Scientist: The starting design is a nanobody against the Lactobacillus CRISPR protein Csm2.

Target sequence: MAFQAGRNNNRNQEPVKHIAEGITVSFKPNSYVSEAEEVIKACKNELHFKVRKDEITYSQLRKILAMTSTIYDLANMGDVETALEKVQYFKIQLIYTAGRNEAMREFIDASRLVLICDLISKYAERNKPVRKKLIRLCKYMEALVAYFKYYGGKD

Starting nanobody: QVQLVETGGGLVQPGGSLRLSCTASGFTFRYSFSYWVRQAPGKGLEWLSEIVDGLGDISYADSVKGRFTISRDNAKNTLYLQMNSLQPDDTAVYFCAKFDSIYKSFGLPMDYWGQGTQVTVSS

Computed backbone of the complex, before any changes:
């Protein structure tokens, strides 16, 4: 005899799509700007800049970008050691933001920002030059913000 | 609890090949740094190779470049080291390691290590 369960589970409405899985980020000198665009296009096209009640906003991205200005200045002046300390603080703020906002978590994961911070730190531990990577991180974040605005992201 | 288990070590003749495997439980290799190190008798740890999932970076130490190949199978959650043209100098305990940023803890990233597998290259 058929058992008609009265449950109508809307599991298909759960936002389980992780846009990072469909994006390639290599963080190379000749590709990071176009990769920033692809990250923002994915955030727009697949998430509409939202996950449930959470939203990716210009003010949030501007706050993250603002944290890179000190890293940029220090790297340009050659104070790589202090710049690396600021990268650790920047990483902690990214992780904090991702823990509190599901849309920002998708963005942070898709852009690989935490992994890039870790790459820079591991290169420094092995005495590899990181000054150019520190500057590229800052320019990459700038590109992400620029494309967010270009593709109609809101305050 | 996170565990990394290395397998595939053993005795091999000079010029031979071995494939080491490292299987993770409790974490995945996706979006993390995975790497191989070794410790020869009476020596310190030597970093050999790493793969950075999510960025596509693969690196090798000069001592193994061209002979060793790192790879990963995300479906099996397994890291590999293919070792060719083995020489007696390659005799060591080989360890896999994982560096991971732990979002859920908001803490600093931690390195995880396996117990190691012995590779012996001798006639």
């Amino acid at each position: 005899m058929a058992f008609q369960a009265g449950r109508n589970n809307n599991r298909n409405q759960e936002p389980v799509k992780h846009i990072a899985e469909g994006i390639t980020v290599s963080f190379k000198p000749n590709s990071y700007v176009s990769e920033a665009e692809e990250v923002i296009k994915a955030c727009k096209n697949e998430l509409h800049f939202k996950v449930r009640k959470d939203e990716i906003t210009y003010s949030q991205l501007r706050k993250i970008l603002a944290m890179t200005s000190t890293i940029y200045d220090l790297a340009n002046m050659g104070d790589v050691e202090t710049a690396l300390e600021k990268v650790q603080y920047f990483k902690i703020q990214l992780i904090y933001t991702a823990g509190r906002n599901e849309a920002m978590r998708e963005f942070i994961d898709a852009s690989r920002l935490v992994l890039i911070c870790d790459l820079i730190s591991k290169y420094a531990e092995r005495n590899k030059p990181v000054r150019k990577k520190l500057i590229r991180l800052c320019k990459y974040m700038e590109a992400l913000v620029a494309y967010f605005k270009y593709y109609g992201g809101k305050d | 609890q996170v565990q990394l288990v290395e397998t595939g070590g053993g005795l091999v003749q000079p010029g031979g090949s071995l494939r080491l495997s490292c299987t993770a439980s409790g974490f995945t290799f996706r979006y993390s740094f995975s790497y191989w190190v070794r410790q020869a008798p009476g020596k310190g740890l030597e970093w050999l190779s790493e793969i950075v999932d999510g960025l596509g970076d693969i690196s090798y130490a000069d001592s193994v470049k061209g002979r060793f190949t790192i790879s990963r199978d995300n479906a099996k959650n397994t890291l590999y080291l293919q070792m060719n043209s083995l020489q007696p100098d390659d005799t060591a305990v080989y360890f896999c390691a994982k560096f991971d940023s732990i979002y859920k803890s908001f803490g600093l990233p931690m390195d995880y290590w396996g117990q190691g597998t012995q590779v012996t290259v001798s006639s």

How does it sit?

Colleague: Numbering sequentially along each chain, without an antibody scheme, the binder's Phe33, Val52 and Leu55 gather around target Leu115. Its Glu50, Asp57 and Asp111 form salt bridges with target Arg126, Lys28 and Lys122, respectively. All structures and binding outcomes here are computed predictions, not measurements.

Scientist: The first trial puts methionine in place of Phe99 and arginine in place of Ser101, in the binder's CDR3. What happens?

Colleague: The pair underperforms in silico. Phe99 lies against target Asp118 and Lys122, and Ser101 hydrogen-bonds to that aspartate. The variant has no reliable pose, and either mutation could be responsible. The start remains the parent sequence, on which the next trial builds.

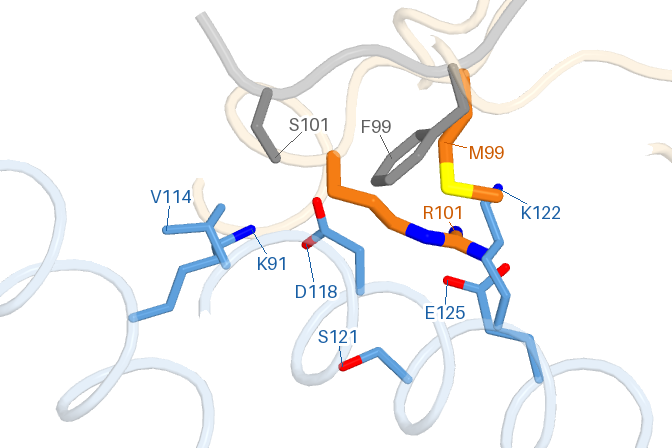
Methionine in place of Phe99 and arginine in place of Ser101, overlaid on the parent's pose, with old side chains gray, new ones orange and target residues, including Asp118 and Lys122, blue. Each close-up shows one of several predicted models, with close polar atoms joined by dashes; only those that persist from model to model count as bonds in the text.

Scientist: And leucine in place of Phe106, also in CDR3?

Colleague: Predicted binding is about the same, so phenylalanine stays. Its ring rests on target Ile95 and Tyr96. Leucine may offer similar hydrophobic bulk, but its placement is uncertain.

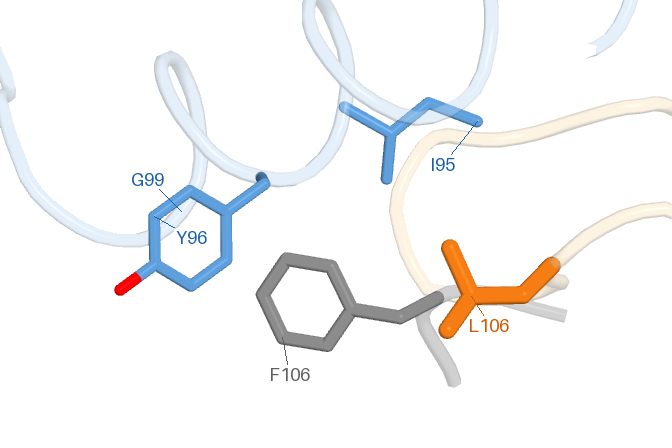
Leucine in place of Phe106, with target Ile95 and Tyr96.

Scientist: What about glycine in place of Ile102, in the same loop?

Colleague: This is predicted to bind far more tightly and becomes the parent sequence. Neither residue contacts the target steadily, but the binder's Lys104 gains a salt bridge to target Asp109. Glycine's flexibility may let the loop settle more favorably.

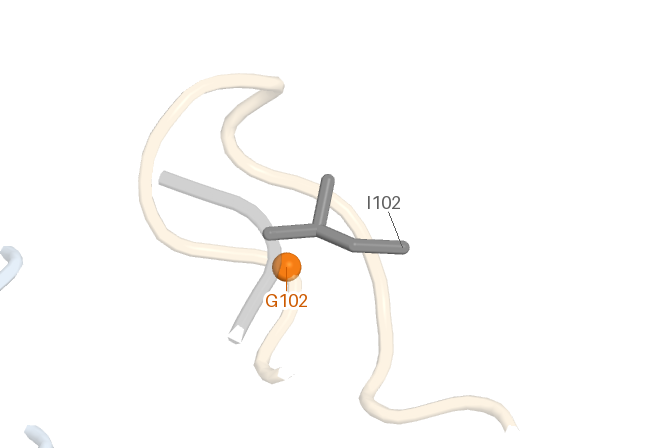
Glycine in place of Ile102.

Scientist: In CDR2, how does lysine in place of Leu55 fare?

Colleague: It underperforms badly in silico. Leucine nestles among target Val25, Leu115, Ile116 and Leu119, beside Arg112. The variant cannot be placed reliably, but a positive charge probably suits neither that oily patch nor the arginine.

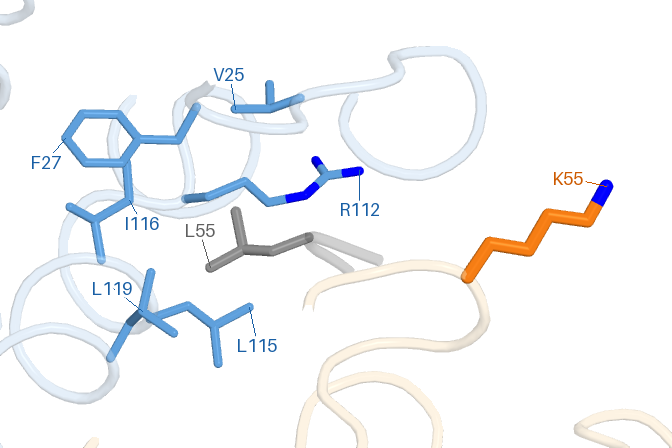
Lysine in place of Leu55, overlaid on the parent's pose, with target Val25, Arg112, Leu115 and Leu119.

Scientist: And tryptophan in place of Tyr31, in CDR1?

Colleague: The prediction hardly moves, and tyrosine is kept. Both rings touch target Arg112. Tryptophan trades a hydrogen bond to the backbone of target Ala20 for packing against Ala20 and Glu21, perhaps an even exchange.

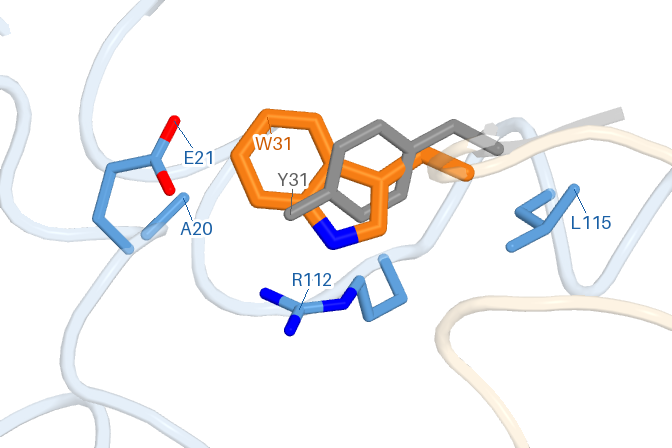
Tryptophan in place of Tyr31, with target Ala20, Glu21 and Arg112.

Scientist: What does aspartate in place of Ser34 do in that loop?

Colleague: It outperforms the parent sequence in silico and is carried forward. Neither side chain has a steady target contact, yet the binder's framework now engages target Lys128, through packing by Trp47 and a backbone hydrogen bond involving Tyr60. The benefit seems indirect.

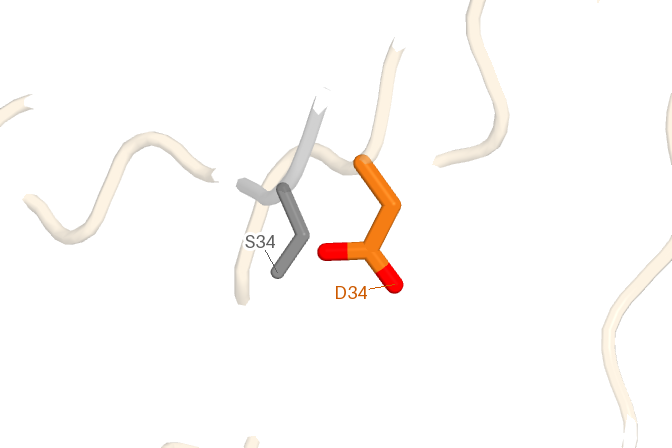
Aspartate in place of Ser34.

Scientist: How about arginine in place of Ser59, in CDR2?

Colleague: Much weaker binding is predicted. Serine only grazes target Tyr123 and Lys128. Arginine leans on that tyrosine but brings its charge near target Arg126 and Lys128, which probably repel it. Although the binder's Arg30 gains a salt bridge to target Glu21, its Phe33 and Val52 lose target Leu115, and its Trp47 loses target Lys128.

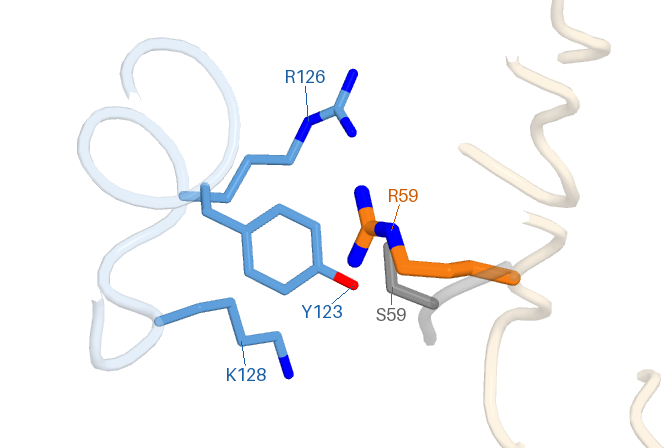
Arginine in place of Ser59, with target Tyr123, Arg126 and Lys128.

Scientist: And arginine in place of Lys104, in CDR3?

Colleague: It roughly ties in silico, so lysine remains. In this parent sequence, lysine only brushes target Asp109. Arginine makes a salt bridge there, which apparently adds little.

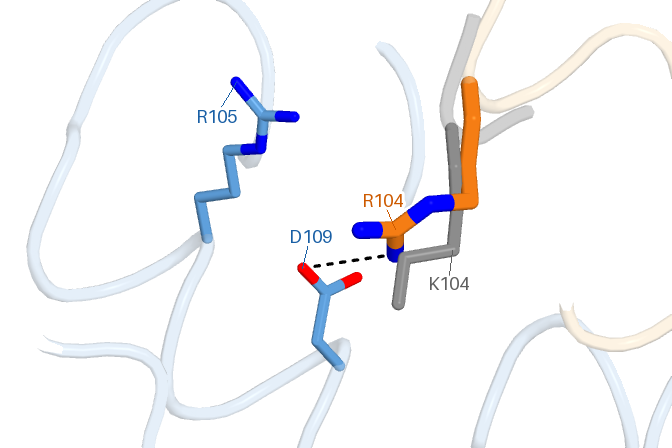
Arginine in place of Lys104, with target Arg105 and Asp109.

Scientist: What comes of glutamate in place of Gly54, in CDR2?

Colleague: That variant is predicted to bind far more weakly. Glycine's backbone hydrogen bond with target Arg112 gives way to a salt bridge, plus packing against target Leu115. The binder's Tyr31 shifts its packing from target Arg112 to Asp109, and its Tyr60 loses the bond to target Lys128. Fitting a side chain here may disturb the surrounding interface.

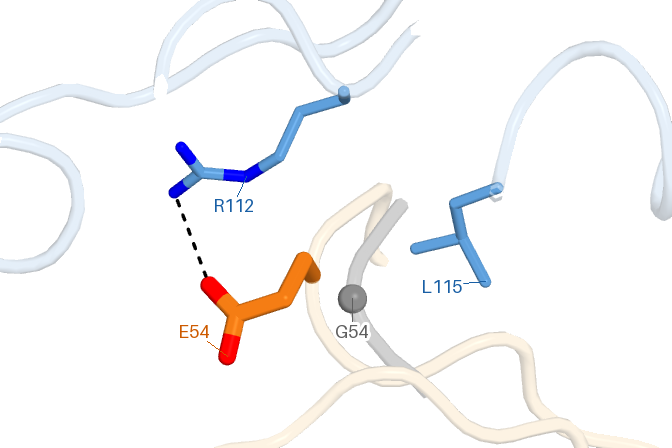
Glutamate in place of Gly54, with target Arg112 and Leu115.

Scientist: Suppose CDR2 has alanine in place of both Gly54 and Ile58?

Colleague: In silico it underperforms by a wide margin, with no dependable pose. Ile58 only skims target Tyr123, whereas Gly54 bonds to target Arg112. Crowding at position 54 would fit the glutamate result, but this trial cannot separate the two mutations.

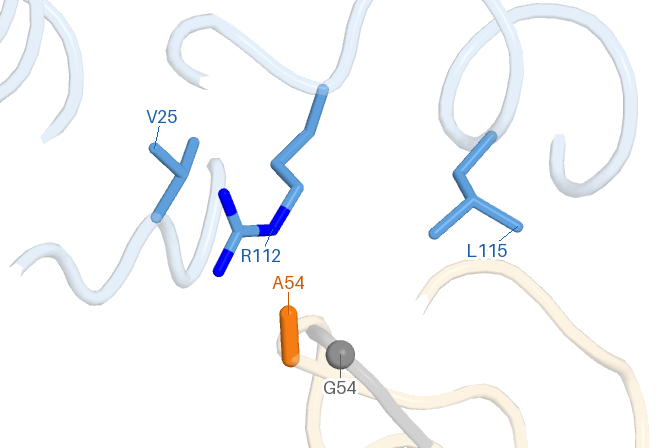
Alanine in place of Gly54, with target Val25, Arg112 and Leu115.

Scientist: And asparagine in place of Leu55?

Colleague: Predicted binding is far weaker, and the pose is uncertain. Asparagine is neutral and near leucine's size, so together with lysine it suggests that the patch around target Ile116 and Leu119 needs a hydrophobic partner.

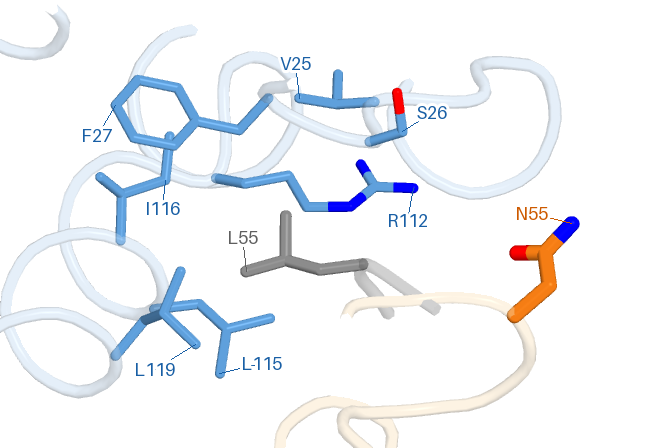
Asparagine in place of Leu55, overlaid on the parent's pose, with target Val25, Leu115, Ile116 and Leu119.

Scientist: What about serine in place of Asp53 in CDR2, with valine in place of Asp100 in CDR3?

Colleague: Together they outperform in silico, and both join the parent sequence. Before and after, position 53 just grazes target Leu115 and position 100 has no steady contact. The binder's Arg30 gains packing with target Ala20 and salt bridges to Glu21 and Asp109, while its Tyr103 gives up contacts with target Asp109 and Val114. Shedding negative charge may help near these acidic residues, though neither mutation can be credited alone.

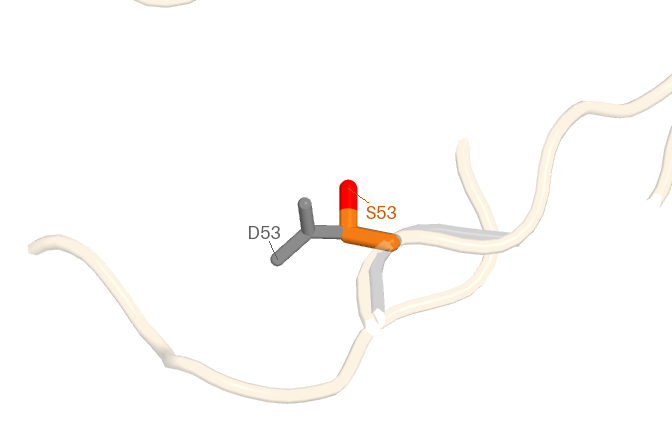
Serine in place of Asp53.

Scientist: Back in CDR1, how does aspartate in place of Tyr31 do?

Colleague: It is predicted to bind much more weakly. Tyrosine by now hydrogen-bonds to target Asp109 and Arg112 and lies against both, as well as Leu115. Aspartate keeps only the leucine contact, and the binder's Arg30 loses its bridge to target Asp109, although its Tyr103 regains its earlier contacts. A short acid probably cannot span the site as the ring does.

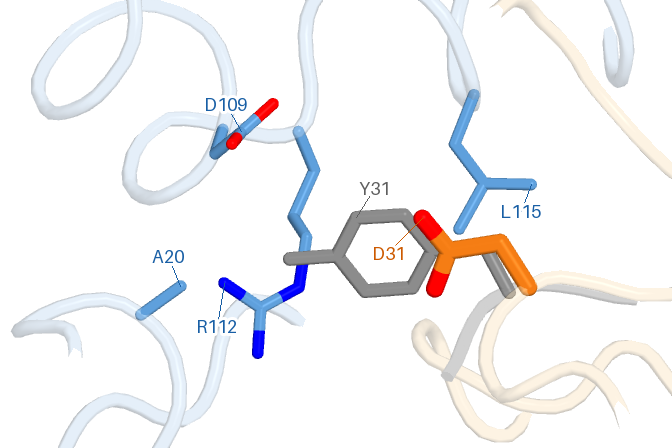
Aspartate in place of Tyr31, with target Asp109, Arg112 and Leu115.

Scientist: And nearby, tyrosine in place of Phe33?

Colleague: This underperforms sharply in silico. Phenylalanine fits against target Leu115, Asp118, Leu119 and Lys122. An added hydroxyl might be crowded or costly to bury, but there is no trustworthy pose to show it.

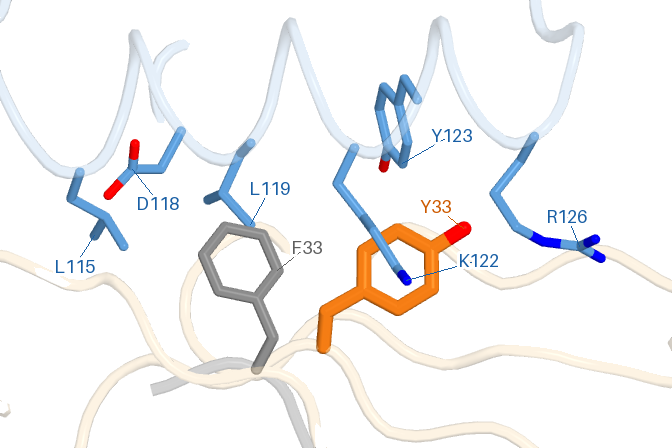
Tyrosine in place of Phe33, with target Leu115, Asp118, Leu119 and Lys122.

Scientist: What of leucine in place of Val52, in CDR2?

Colleague: The prediction is for far weaker binding. Valine sits against target Leu115, while the variant's pose is unresolved. Both residues are hydrophobic, so size or shape is the likely problem.

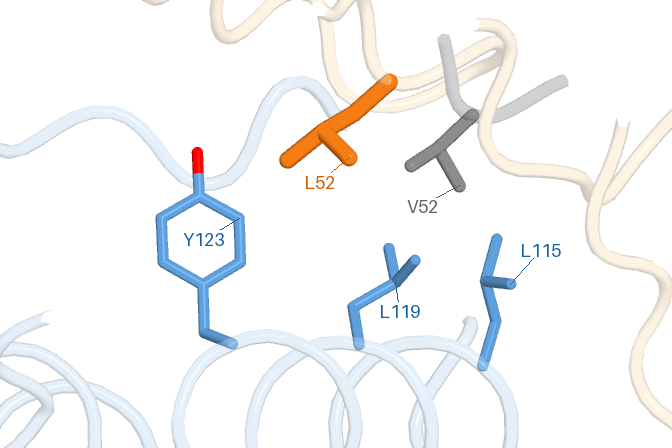
Leucine in place of Val52, with target Leu115, Leu119 and Tyr123.

Scientist: And glutamate in place of Asp111, in CDR3?

Colleague: It is predicted to bind more tightly and is kept. Asp111 no longer holds its starting salt bridge, and glutamate makes no steady target contact either. The pose shifts, but the contacts do not explain the gain.

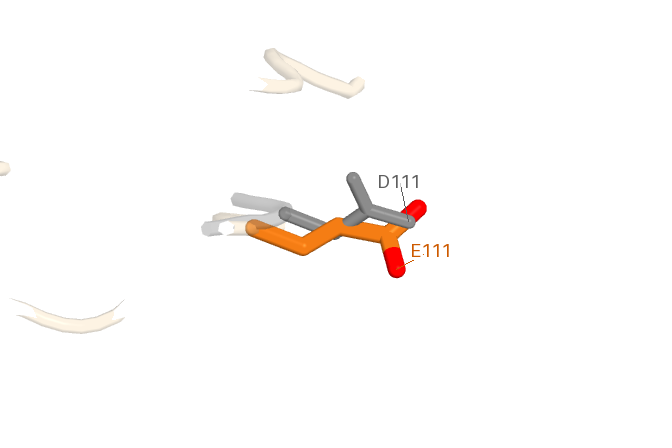
Glutamate in place of Asp111.

Scientist: Which design ranks highest overall?

Colleague: The one carrying Asp34, Ser53, Val100, Gly102 and Glu111. It far outperforms the start in silico, with a confidently predicted interface.

Its sequence: QVQLVETGGGLVQPGGSLRLSCTASGFTFRYSFDYWVRQAPGKGLEWLSEIVSGLGDISYADSVKGRFTISRDNAKNTLYLQMNSLQPDDTAVYFCAKFVSGYKSFGLPMEYWGQGTQVTVSS

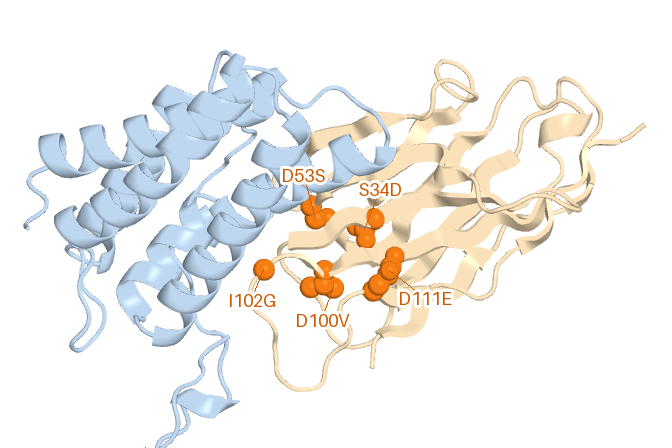
The whole final complex, with the target pale blue, the binder pale orange and side chains that differ from the start as orange spheres.

Scientist: So what does this target want from a binder?

Colleague: The predictions favor a closely fitted hydrophobic center on the helix bearing target Leu115 and Leu119: phenylalanine at binder position 33, valine at 52 and leucine at 55, with glycine at 54. Beside it they favor an aromatic ring at 31, against target Arg112, while the binder's Phe99 and Ser101 meet target Asp118. Around the rim, charges pair up: binder Arg30 with target Glu21 and Asp109, binder Glu50 with target Arg126, and binder Asp57 with target Lys28.

They disfavor extra bulk or polarity in the center, a short acid at 31, and positive charge at 59. The predicted gains come from loop positions with little or no direct target contact, with the central residues left intact.